The target is odorant binding protein 4 from Acrididae.

Target sequence: MKSYFAFVFAAVALFAVAKADPAKLKQAVEKCKASENLDSLDGIKANRQPFTSEEKCFLGCMTLDMKFLSADGQYDAASTKQMINNCEHLKDKPDEKSAALAVADDCGKTVTGCNGYCECGPMTVGCLIKGMMAKGYEESFARIDKVLQKLDG

Starting minibinder sequence: MTEEEIAYLARLLNFFSSNLSDMSPEEREKMKQALLRLAEKYFKENGSPDIDEKVAIFRKWLDEIEAKNN

Computed backbone of the complex, before any changes:
């Protein structure tokens, strides 16, 4: 069984959606909590692993909603890059944007063989965050963490 | 350290710990440096005292977690 890189923190695109339209983020969070029967974000907000089945499916639902996954629940690098290109937060940060596009492509090679969105979602989130940190953009973690800590709060 | 500072460092530590088995020694060192920069920036933004000492403590926590997984 592959190790799950289940991280609370979504890619730069999730943070950009929260900054541009926080109401849409809250709606997606409430929709995914309800559809995946997740009562609390506490474990996700604390990055307390291993995640429960409900937490993994929540991350899957969120990554589907953000179009990081295709409708079949698999990681979609082309769609992820389109979301990065549309990210308002990155418009004046060309080096970070270029890194995010490269990470999205790299994750197309590593986020494979997962079984459905509940498994692929957490793997996608983990791969994108780890890739950004490896390229020296660890601020991506801090920005996402700040958004997450405000949810349900 | 305050409870909020400890909670932030714990989230960074959980991130490191959950990735540890999939990183080479070189990748682990680069990740530790990235996490230390995040911790230092957090302390600076919150006006925390004794930042160098707190960052040194966090470095020890990262090294200890790495050692326990070997």

All structures and outcomes here came from computational prediction, and none was measured in an assay.

## Trial 1: N14Y, F15W, N19F

All three mutations were in the binder's first helix. N14 had hydrogen-bonded to the backbone of target A46 and rested against N47. F15 had lain against target F7, I129, M133 and F141, while N19 only grazed F7 and K130.

The calculation rated the variant about level with the start, which remained the running best. Y14 spread along the target loop N47–Q49, W15 met N47, I129 and F141, and F19 reached K130. However, the hydrogen bonds from binder positions 14 and 18 to target A46 and Q49 disappeared, so gains and losses may have canceled.

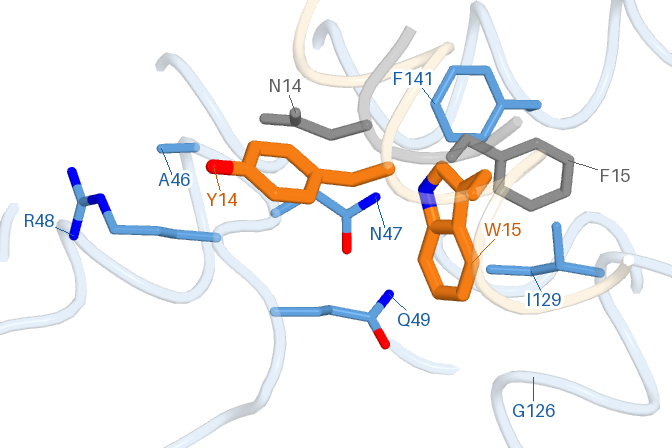
F15W and N14Y near target A46–Q49, I129 and F141, with old side chains in gray, new ones in orange and target residues in blue. These views use one predicted model apiece and draw its polar contacts as dashes; the text goes by what most predictions agree on, which may be fewer bonds.

## Trial 2: F15W, N69H

F15W enlarged the ring facing the target's hydrophobic I129, M133 and F141. N69H changed a residue in the binder's third helix that had no lasting target contact.

The pair was expected to make little difference and was not kept. W15 retained those partners, trading target F7 for K130, and H69 stayed out of the interface. The patch apparently had room for either ring.

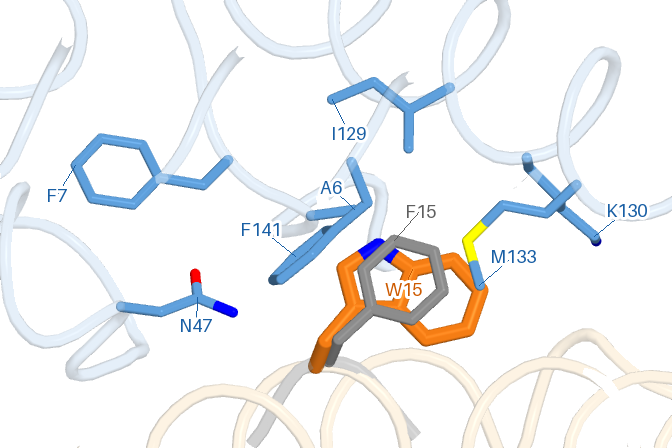
F15W beside target F7, I129, K130, M133 and F141.

## Trial 3: N14Y, N19F, L35M

These mutations replaced binder N14, by target A46 and N47, and N19, which only brushed F7 and K130. They also replaced L35, which leaned on target M133 from the second helix.

The calculation favored this variant, and it became the running best. Y14 lay against target N47 and R48, F19 covered G126 and K130, and M35 stayed on M133. A glycine leaves an open spot on a helix, and a lysine offers a long aliphatic stem, so both plausibly suited a phenyl ring. Still, no single mutation could be credited.

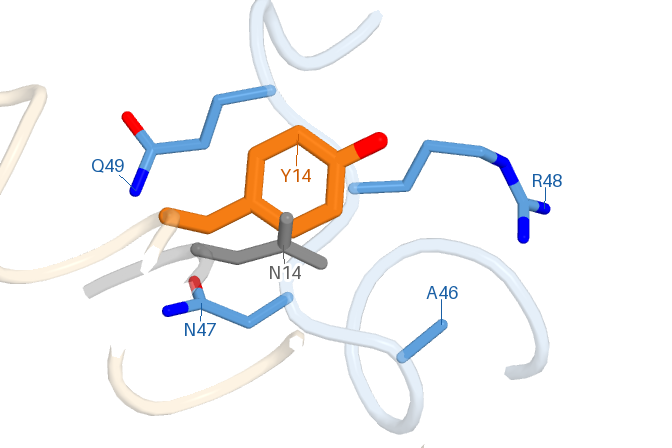
N14Y alongside target A46, N47, R48 and Q49.

## Trial 4: L12D, D22W, K41R

Binder L12 had touched target F141, the loop residue D22 had skimmed K130, and K41 had formed a salt bridge with E139.

Together the mutations were expected to hurt badly, and they were dropped. The model could not place the binder reliably. Putting a carboxylate against the target's F141 ring was a plausible cause, although the bulky tryptophan or the longer arginine could also have contributed.

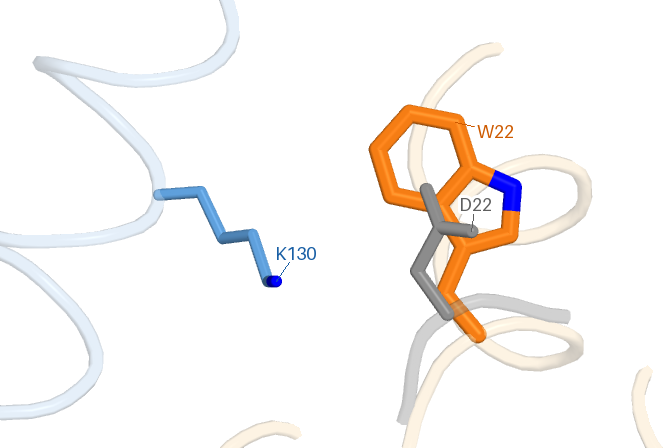
D22W near target K130, with the variant laid onto the earlier design's pose.

## Trial 5: R11Y, Y14K

Binder R11 had made a salt bridge to target D145 and a backbone hydrogen bond with N47, while also touching A46 and Q149. Y14 had rested on target N47 and R48.

This variant was strongly disfavored and set aside. Y11 touched target F7 and N47 but could not replace the salt bridge, and K14 found no stable partner. Binder L12 also came off target F141. Losing the charge pair probably mattered, and lysine may have been a poor neighbor for the target's positive R48.

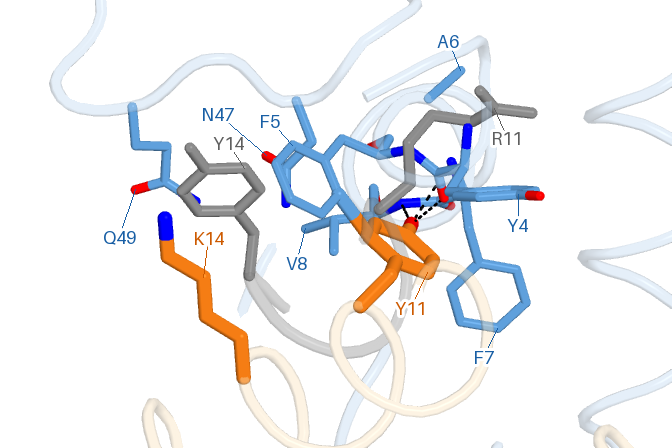
R11Y and Y14K with target Y4–V8, N47 and Q49.

## Trial 6: L12F, F19S, M23E

Before these mutations, binder L12 sat on target F141, F19 on G126 and K130, and the loop residue M23 on K130.

The calculation strongly disfavored the set, leaving the running best unchanged. The binder shifted position. F12 still met target F141, but S19 reached only K130, which E23 scarcely contacted despite its opposite charge. Binder L38 lost target F141 as well. This suggested that nonpolar cover around the target's G126 and K130 was worth more than a possible charge pair, though F12 might also have caused the shift.

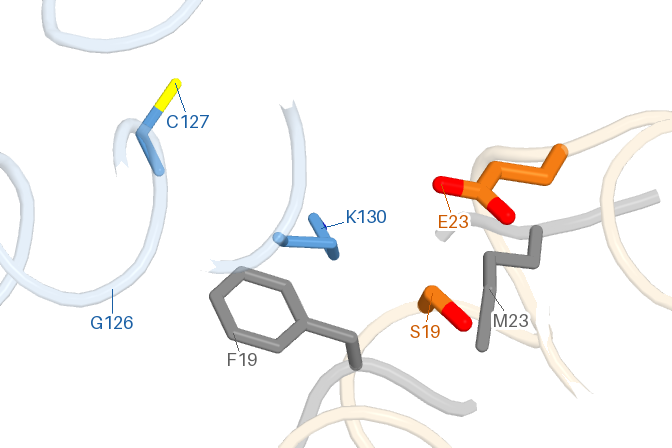
F19S and M23E near target G126, C127 and K130.

## Trial 7: L38Y

Binder L38, in the second helix, had nestled against target E138, E139 and F141.

This mutation alone was expected to hurt severely and was discarded. No dependable binding pose emerged. The likeliest reading was that a space suited to leucine could not accept a longer, rigid ring with a polar tip.

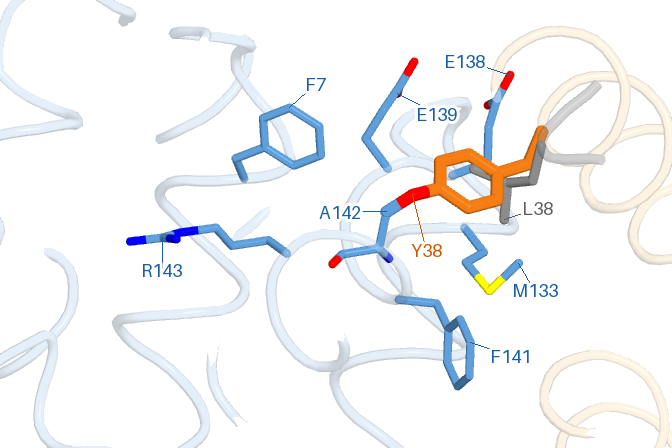
L38Y among target M133, E138, E139, F141 and A142.

## Trial 8: L12Q, F15Q

Binder L12 and F15 had shared target F141, with F15 also covering G126, I129, K130 and M133.

The double mutation was heavily disfavored and was not carried forward. In the altered pose, Q12 had no persistent contact, and Q15 hydrogen-bonded to target N47 instead of covering the hydrophobic patch. Binder L38 also left target F141. A hydrogen bond was probably poor compensation for so much lost nonpolar burial.

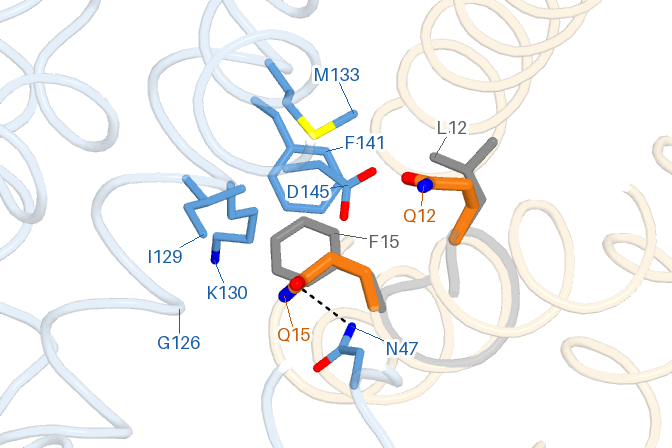
F15Q and L12Q near target N47, I129, M133 and F141.

## Trial 9: R11W, L38N

Binder R11 had linked to target D145 and N47, and L38 had fitted against E138, E139 and F141.

The calculation came out strongly against the pair, so the running best stood. The binder's placement became uncertain. Tryptophan removed a positive charge and asparagine removed a hydrophobic contact, and either might have been enough.

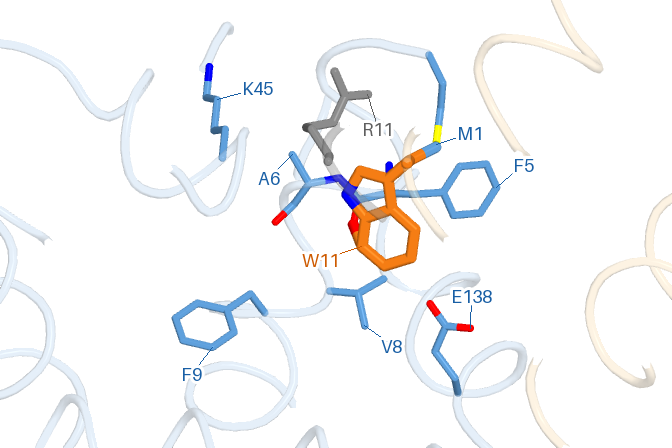
R11W with target M1, F5, A6, V8, F9 and K45.

## Trial 10: F15A, M31N, R37K

Binder F15 had covered the patch around target I129, M133 and F141. In the second helix, M31 had touched target M133 and A134, and R37 had formed a salt bridge with E138.

These mutations were expected to do major harm and were rejected. The prediction gave no trustworthy pose. Since lysine preserved the charge at position 37, stripping hydrophobic surface from around target M133 seemed the likelier cause, though the effects were not separated.

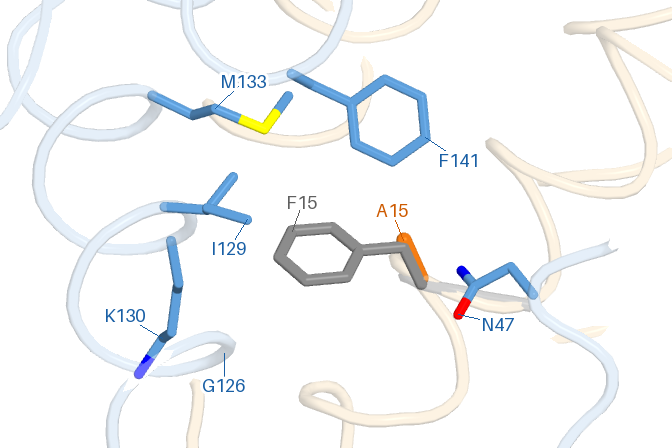
F15A facing target I129, M133 and F141, with the variant overlaid on the earlier design's pose.

## Trial 11: R11W

This time the only mutation was at binder R11, the partner of target A46, N47, D145 and Q149.

It was sharply disfavored and was not kept. Again the model could not settle on a pose, so R11W was sufficient for a loss like that in trial 9, and the effect of L38N remained unknown. The site seemed to need arginine's charge and flexible reach, which neither tryptophan nor tyrosine offered.

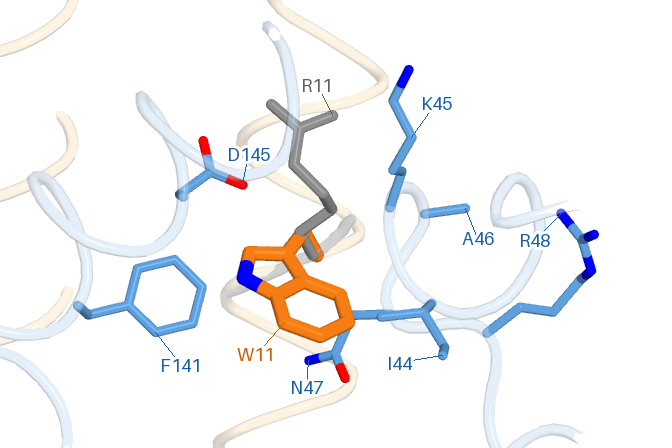
R11W near target I44–R48, F141 and D145, with the variant superimposed on the earlier design's pose.

## Trial 12: F15W, I57A

Binder F15 had contacted target G126, I129, K130, M133 and F141. I57, in the third helix, had no sustained contact with the target.

The pair was expected to help and became the new running best. W15 kept target G126, I129 and F141 while exchanging K130 and M133 for N47 and V125, and binder F19 gained target I129. The larger ring may have bridged the target's loop and helix more fully. However, F15W had appeared in two neutral variants, so any benefit probably depended on context. A57 made no lasting contact, but an indirect effect through the binder's fold could not be excluded.

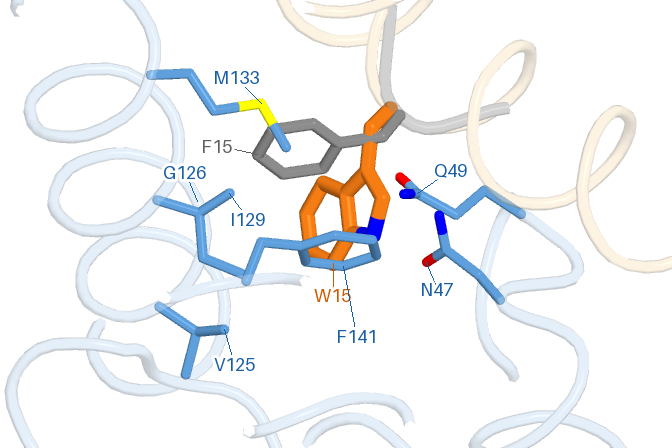
F15W among target N47, V125, G126, I129 and F141.

## Trial 13: A34P

Binder A34, in the second helix, had rested against target E138.

The calculation favored proline here, and the variant took over as the running best. P34 kept target E138 and added M133, so its compact ring may have filled a small gap beside the methionine. That explanation was tentative, because proline usually strains a helix and the contacts did not show how it was accommodated.

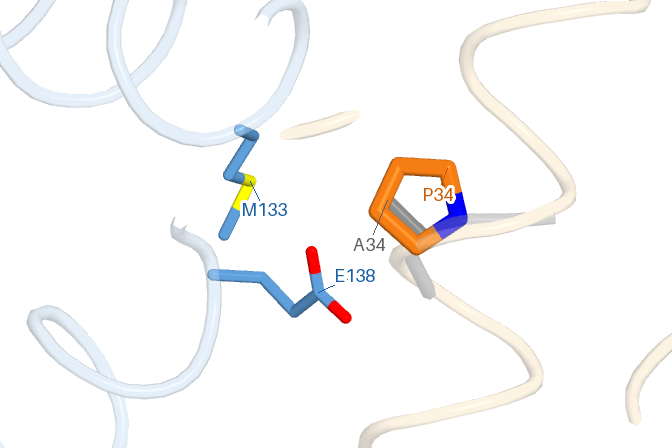
A34P next to target M133 and E138.

## Trial 14: R11D, Y14S, M35Y

Binder R11 had paired with target D145, Y14 had lain along N47, R48 and Q49, and M35 had touched M133.

Predicted binding suffered greatly, and the running best was retained. No convincing pose was found. D11 would likely repel target D145, serine would cover little of the loop, and tyrosine might crowd M133, but their shares of the loss were unknown.

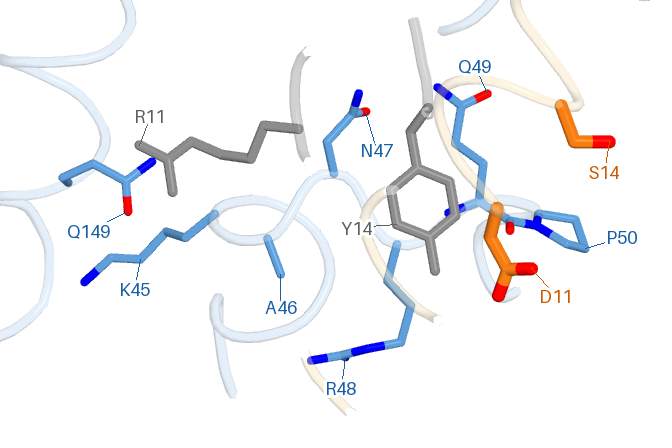
R11D and Y14S near target K45–P50 and Q149, with the variant placed on the earlier design's pose.

## Trial 15: Y14Q, F19V

These mutations removed two binder rings: Y14 from the target's N47–Q49 loop, and F19 from G126, I129 and K130.

The variant was strongly disfavored and went no further. The binder moved, Q14 held only target N47, and V19 had no stable contact. Binder W15 also lost target N47, V125 and G126, suggesting that the flanking rings had helped seat it. Valine was hydrophobic but probably too short.

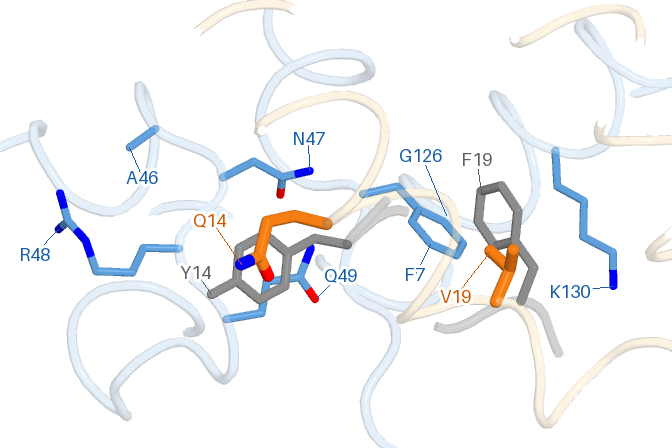
Y14Q and F19V near target A46–Q49, G126 and K130.

## Trial 16: F19Y, R37T, E45L

Binder F19 had covered target G126, I129 and K130. R37 and E45 had formed salt bridges with target E138 and K146, respectively.

The combination was expected to hurt considerably and was dropped. The model gave no reliable placement. Removing the charge pairs was a plausible reason, although the added hydroxyl at position 19 might also have fitted poorly.

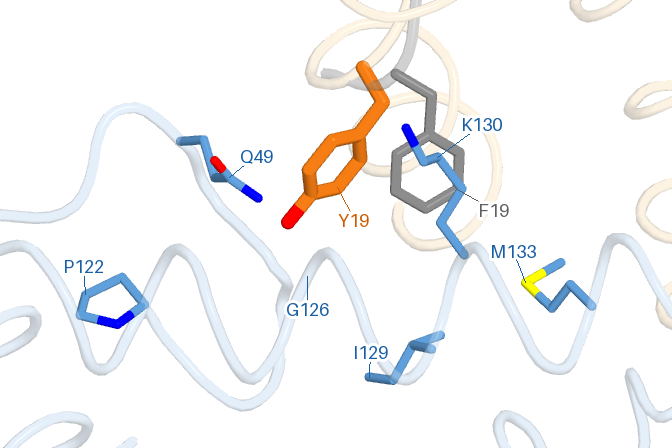
F19Y near target P122, G126, I129 and K130, with the variant laid over the earlier design's pose.

## The final design and what the predictions favor

The best design overall came from trial 13 and carried N14Y, F15W, N19F, A34P, L35M and I57A. The calculation favored it over the start by a wide margin and modeled its interface with confidence.

Final sequence: MTEEEIAYLARLLYWFSSFLSDMSPEEREKMKQPMLRLAEKYFKENGSPDIDEKVAAFRKWLDEIEAKNN

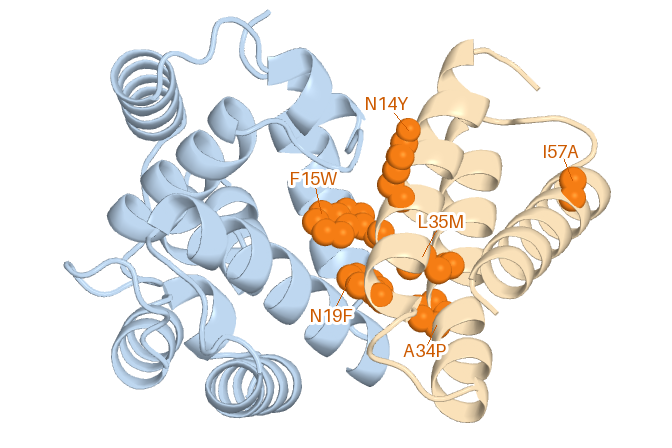
The final complex, with the target in pale blue, the binder in pale orange and side chains that differ from the start as orange spheres.

For this target, the predictions favored a hydrophobic center bordered by complementary charges. In the binder's first helix, that meant tyrosine at 14 along the target's N47–Q49 loop, tryptophan or phenylalanine at 15 against I129 and F141, and phenylalanine at 19 over G126 and K130. Binder L12 and L38 flanked target F141, while M31, P34 and M35 gathered around target M133.

Around that center, binder R11 paired with target D145, R37 with E138, K41 with E139, and E45 with K146. The clearest evidence, from single mutations, supported arginine over tryptophan at 11, leucine over tyrosine at 38, and proline over alanine at 34.

The predictions argued against aromatic or acidic residues at binder position 11 and a bulky ring at 38. They also disfavored variants that made the center smaller or more polar or removed the outer salt bridges, although that evidence came from combined mutations.